# Fitting a helical minibinder to succinate dehydrogenase assembly factor 2

How can a binder cover an oily surface while also satisfying the charges and exposed backbone around it? This site on succinate dehydrogenase assembly factor 2, from Fastidiosibacteraceae, poses that problem. Its helices present leucines and aromatic rings among lysines and a glutamate, and a nearby loop offers hydrogen-bonding groups. Burying nonpolar surface is generally favorable, but a polar group cut off from water needs a new partner.

Target sequence: MQSDSDDTLKRIRWAARRGMLELDLVLSAYVENCYLQASDVEKQQFNRLLTCEDQDLFGWFIQSKPVDKVHNDIVKKVLQAKKDAAAKQVKSKCSSTVNKGGECD

Starting binder sequence: SPPSDSDAALQKELIKDLAAEIAEKHPEYYAEAAAEVAERWAARGLEIGTEDDYVEFLVDVLEEVNEVRRRKNG

The 74-residue binder meets the target mainly through helices 1 and 3. Each trial makes one substitution in the binder and compares the result with the parent, the best design so far. All structures here are models, and the effects on binding are estimates that no experiment has checked.

## 1. E63Y

With E63Y, in helix 3, predicted affinity rises. Glutamate packs against target F58, whereas tyrosine reaches target M20 as well. An aromatic ring probably suits these nonpolar neighbors better than a carboxylate does. Elsewhere, binder I22 gains target L21 and binder L62 loses target I62. This variant becomes the parent.

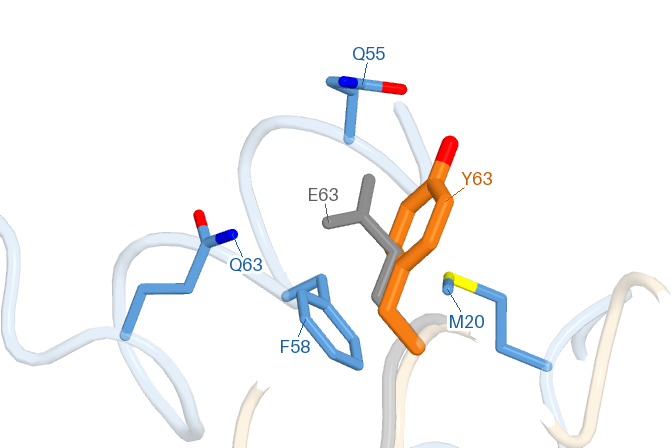
E63Y near target M20, Q55, F58 and Q63, with the old side chain gray, the new one orange and target residues blue. In every panel, a dashed line is a polar contact in that particular model; the discussion ignores those that don't recur across predictions.

## 2. L18M

L18M, in helix 1, leaves predicted affinity about the same. Leucine rests on target L25 and V26. The flexible methionine keeps V26 and exchanges L25 for target E22 and I62, apparently trading one adequate packing arrangement for another. The parent keeps leucine.

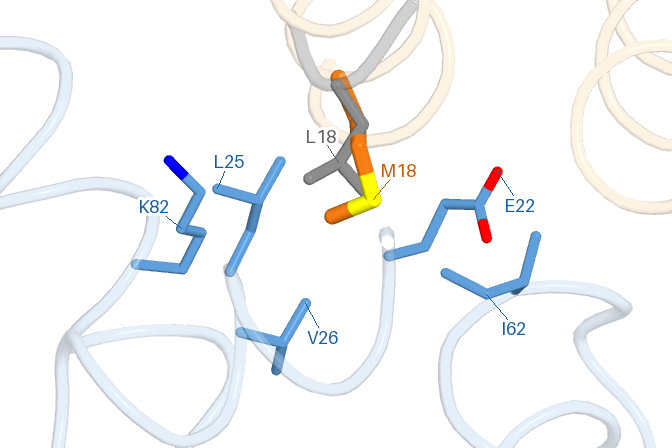
L18M among target E22, L25, V26, I62 and K82.

## 3. K25S

The modelled interface deteriorates sharply with K25S. This helix 1 lysine only grazes target L25, yet with serine, which makes no lasting contact, the binder adopts a different pose. So light a contact does not explain so large a loss. Lysine stays.

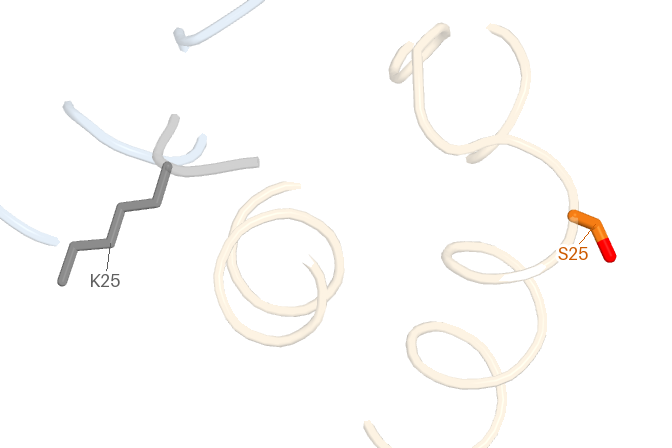
K25S, with the old binder laid onto the new pose and no target residue close enough to draw.

## 4. H26M

For H26M, in the loop after helix 1, the predicted effect is negative. Both side chains pack on target L21, while binder I22 loses that residue and binder Q11 gains target L79. A flat ring may fit here better than a flexible chain, though the contacts do not settle it. Histidine is retained.

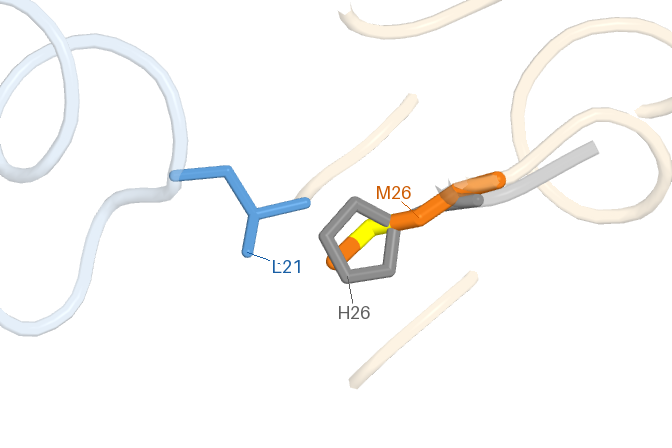
H26M beside target L21.

## 5. L14V

L14V, in helix 1, makes the modelled interaction stronger. In the parent, leucine packs on target K82, while valine also engages target L79 and K83. Binder D7, L10 and D17 gain packing on target K76, Q80 and A86, respectively, although binder I22 loses target L21.

The shorter side chain may let helix 1 settle closer, against leucine and the hydrocarbon stems of the lysines. The new parent carries E63Y and L14V.

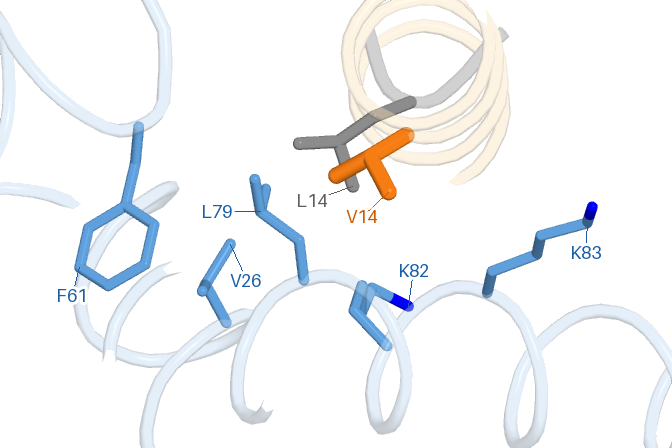
L14V among target V26, F61, L79, K82 and K83.

## 6. H26Y

The modelled interface holds roughly steady with H26Y. Tyrosine packs on target L21 as histidine does, and binder V14 loses target K83. Taken with H26M, this suggests that the loop position prefers a ring but gains nothing from a larger one. Histidine remains.

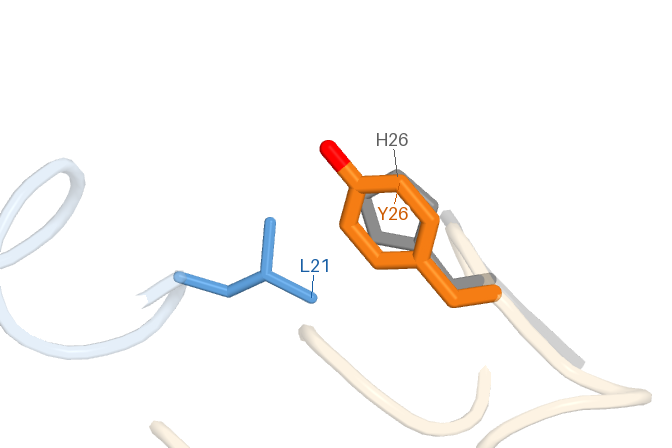
H26Y next to target L21.

## 7. I22Y

Predicted affinity falls with I22Y, in helix 1. Isoleucine packs on target E22 and L25, and tyrosine gives these up for target L21. Binder K25 gains packing on target L25, but binder V14 loses target K83 and binder N66 loses its hydrogen bond to the target L21 backbone. The ring is probably too bulky here, and the substitution is dropped.

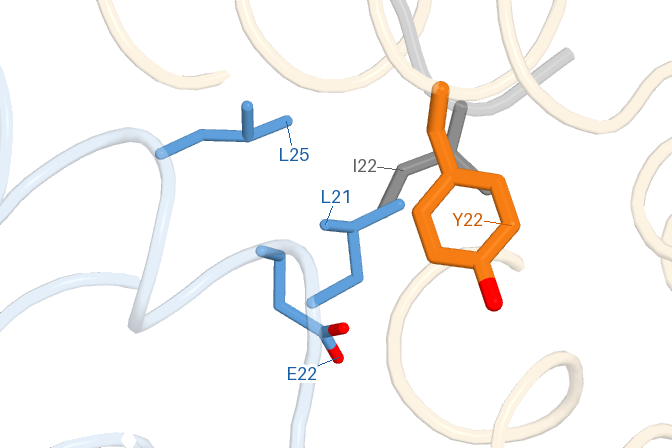
I22Y near target L21, E22 and L25.

## 8. V59A

V59A, in helix 3, has an essentially neutral predicted effect. Valine touches target I62 and Q63, and alanine keeps only I62. The packing on glutamine therefore seems to contribute little. The parent is unchanged.

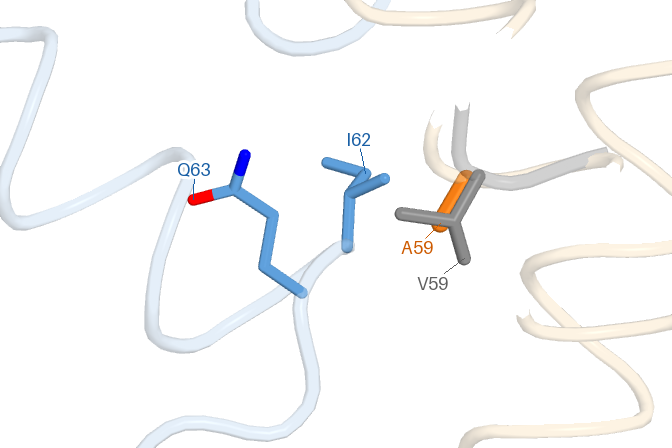
V59A facing target I62 and Q63.

## 9. K25R

With K25R, predicted affinity hardly moves. Arginine brushes target L25 just as lysine does, while binder V14 loses target K83 and binder E24 loses its salt bridge to target K93. Unlike serine, arginine preserves both length and positive charge, which may explain the tolerance. Lysine is kept.

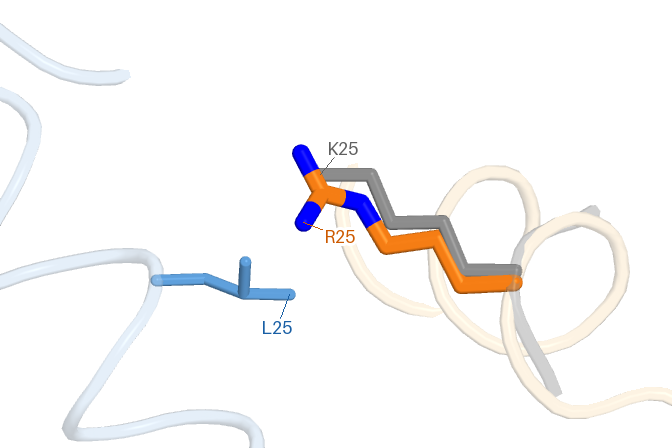
K25R beside target L25.

## 10. K25M

The predicted effect of K25M is strongly negative. Lysine's light touch on target L25 has no counterpart to inspect, because the variant cannot be placed reliably on the target. Methionine is long but uncharged, so the serine, arginine and methionine variants together point to a need for positive charge, for reasons the contacts do not reveal. The parent stands.

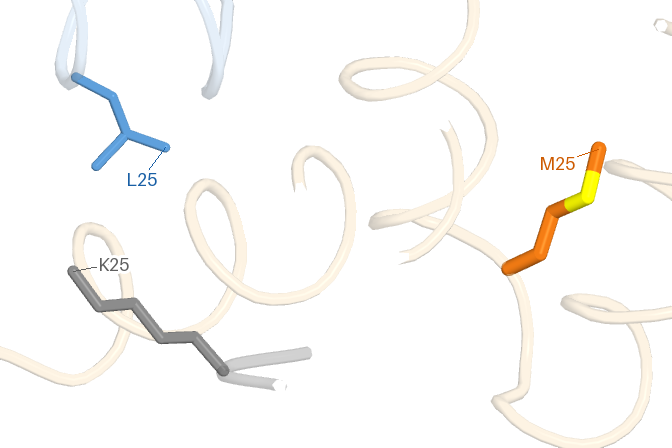
K25M near target L25, with the variant laid onto the earlier design's pose.

## 11. E24D

E24D, in helix 1, leaves the modelled interaction about as strong as before. Glutamate forms a salt bridge with target K93, and the shorter aspartate makes no persistent contact. Ion pairs at an interface's edge often add little, since water competes for the charges. Glutamate stays.

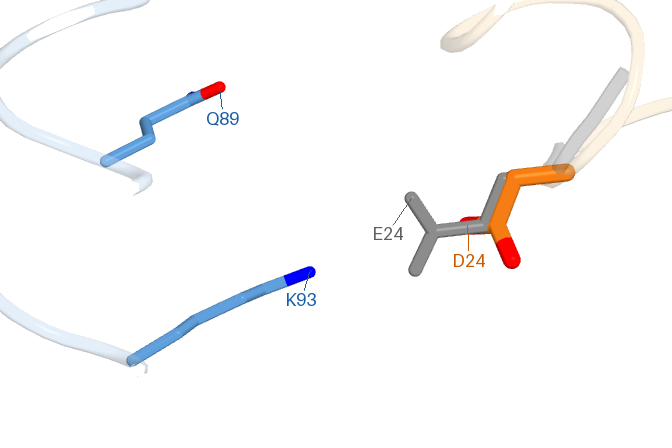
E24D near target Q89 and K93.

## 12. N66L

The modelled interaction gets weaker with N66L, in helix 3. Asparagine packs on target M20 and hydrogen-bonds to target E22 and the backbone of target L21. Leucine packs on target M20, E22 and F58, but its side chain cannot form hydrogen bonds. The extra packing probably fails to repay their loss, and asparagine is retained.

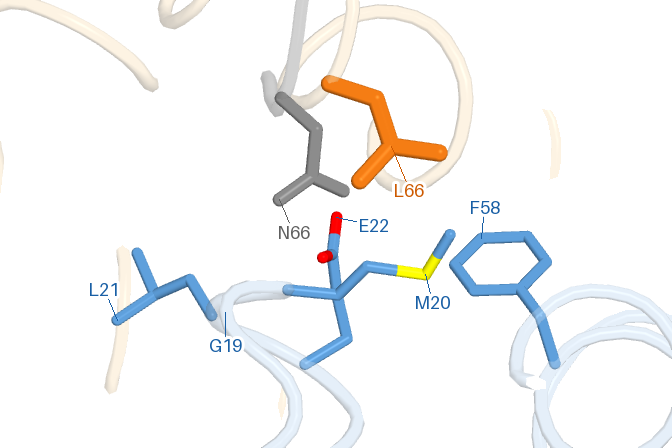
N66L among target G19, M20, L21, E22 and F58.

## 13. E24Y

Predicted affinity is largely unchanged by E24Y. The salt bridge to target K93 disappears, and tyrosine finds no stable partner. As with aspartate, the bridge appears dispensable. The substitution is not carried forward.

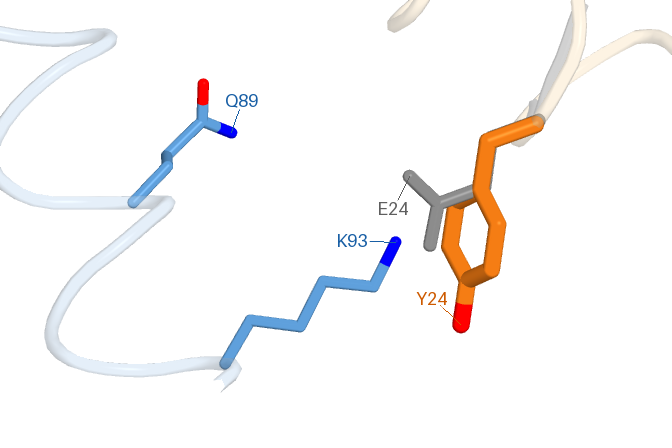
E24Y alongside target Q89 and K93.

## 14. N66M

With N66M, the modelled interface deteriorates. Methionine keeps the packing on target M20 but loses the hydrogen bonds to target L21 and E22, and binder V14 loses target K83. Since leucine also does worse, the polar amide is probably what matters. Asparagine remains.

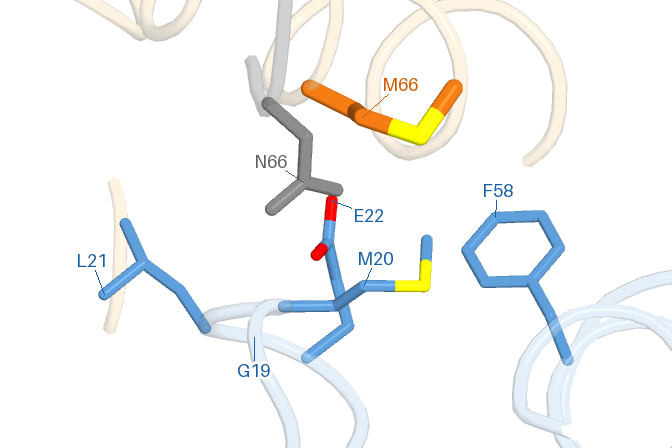
N66M surrounded by target G19, M20, L21, E22 and F58.

## 15. Y29Q

Y29Q, in helix 2, has a negative predicted effect. Tyrosine only skims target L21, and glutamine has no consistent contact, although binder I22 regains that leucine. These small changes explain little, but the ring may help support the binder's own fold. Tyrosine stays.

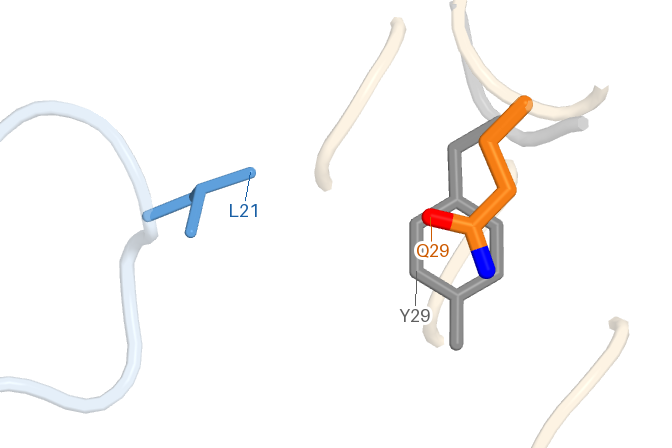
Y29Q near target L21.

## 16. R70Y

Predicted affinity falls steeply with R70Y, in helix 3. Arginine is barely in contact with target G19, whereas tyrosine packs on target F58. Binder N66 also gains F58, and binder I22 and Y29 gain target L21. However, binder Q11 loses its hydrogen bond to the target W60 backbone, and binder V59 loses target I62 and Q63.

The new packing seems to pull the binder away from a better overall fit, and the lost charge may also matter. Arginine is kept.

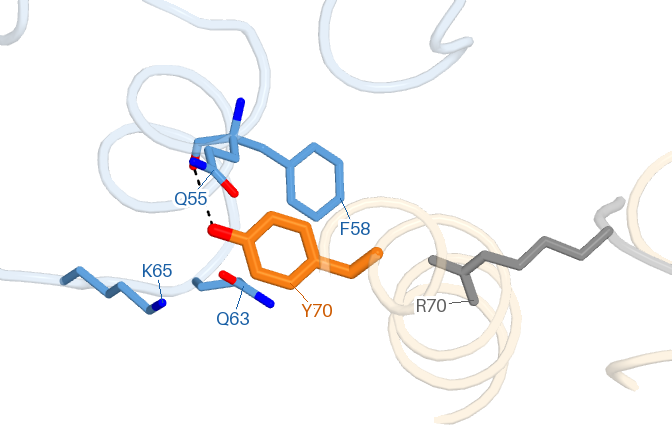
R70Y with target Q55, F58, Q63 and K65, the old binder laid onto the new pose.

## 17. E21T

The predicted effect of E21T, in helix 1, is about neutral. Threonine keeps glutamate's packing on target L25 but not its salt bridge to target K82. Binder D17 now pairs with that lysine, possibly compensating, while binder L18 loses target K82 and binder E24 loses target K93. The parent is retained.

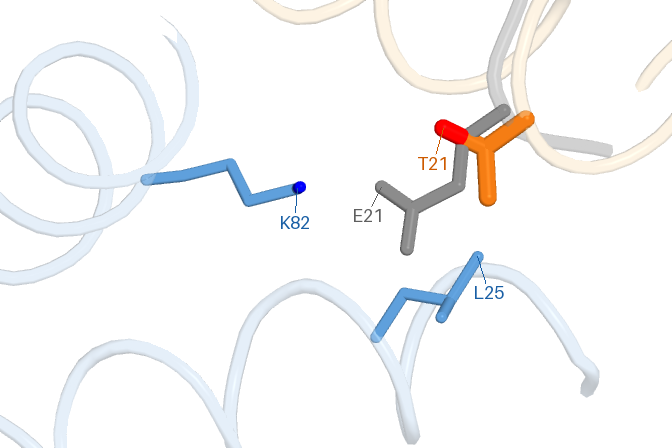
E21T beside target L25 and K82.

## 18. E47S

E47S makes no appreciable difference to predicted affinity. Neither side chain at this loop position holds a contact with the target, so there is little to gain or lose. Glutamate remains.

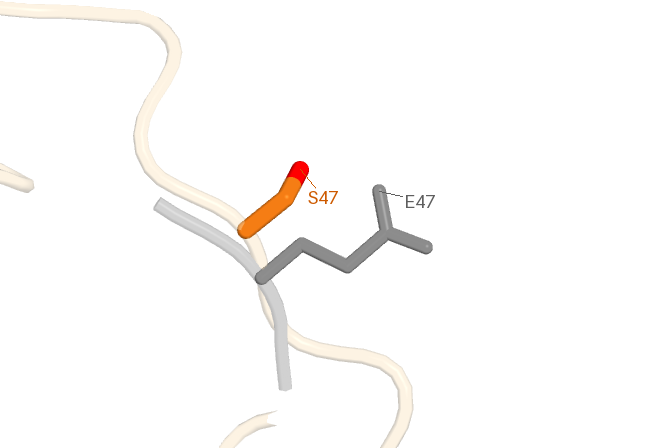
E47S, with no target residue close enough to draw.

## 19. E21Q

With E21Q, the modelled interface is about as good as the parent's. Glutamine still packs on target L25 and replaces the salt bridge to target K82 with a hydrogen bond. Binder D17 and E13 form salt bridges with target K82 and K83, respectively, perhaps offsetting lost contacts from binder D7, V14 and E24 to target K76, K83 and K93. The parent keeps glutamate.

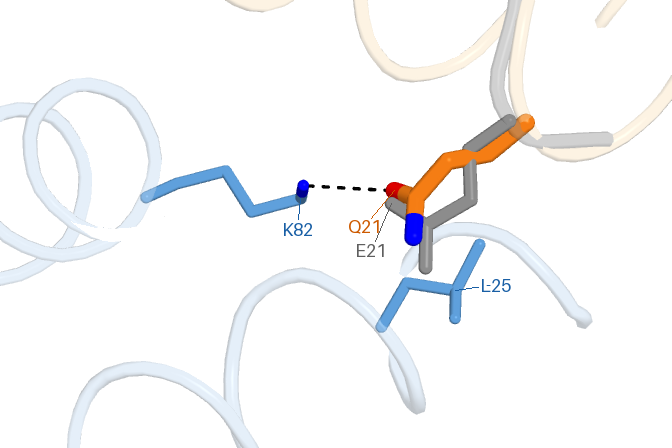
E21Q next to target L25 and K82.

## What this target wants from a binder

The best design combines E63Y and L14V. Its predicted affinity is higher than the starting binder's, and its interface is modelled with confidence.

Final binder sequence: SPPSDSDAALQKEVIKDLAAEIAEKHPEYYAEAAAEVAERWAARGLEIGTEDDYVEFLVDVLYEVNEVRRRKNG

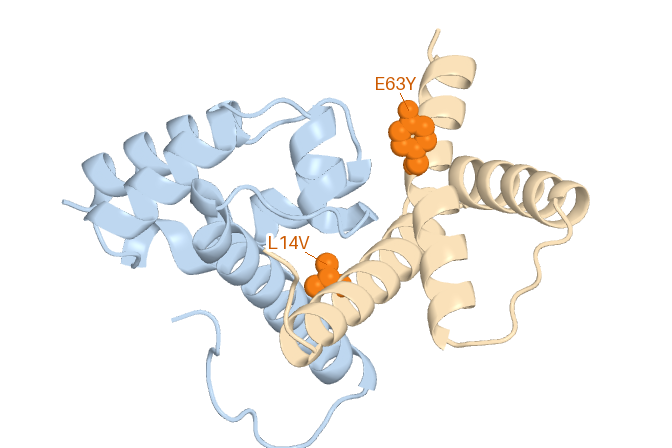
The final complex, with the target pale blue, the binder pale orange and side chains that differ from the start as orange spheres.

Along helix 1, the predictions favor aliphatic side chains of the right size: compact valine at 14 against target L79, K82 and K83, leucine or methionine at 18 against target V26, and isoleucine at 22 against target E22 and L25. In helix 3, they favor tyrosine at 63 over target M20 and F58, and asparagine at 66 to hydrogen-bond with target L21 and E22. Binder Q11 and R69 also hydrogen-bond to the target backbone, and binder D7 pairs with target K76, though none of these positions is varied.

At the margins, the models prefer a positive side chain at binder position 25, rings at 26 and 29, and arginine at 70, even though their direct contacts are sparse. Positions 21, 24, 47 and 59 tolerate the substitutions tried without a predicted gain. The changes the predictions argue against are removing the charge at 25, making 66 nonpolar, replacing the rings at 26 or 29 with flexible chains, and putting tyrosine at 22 or 70.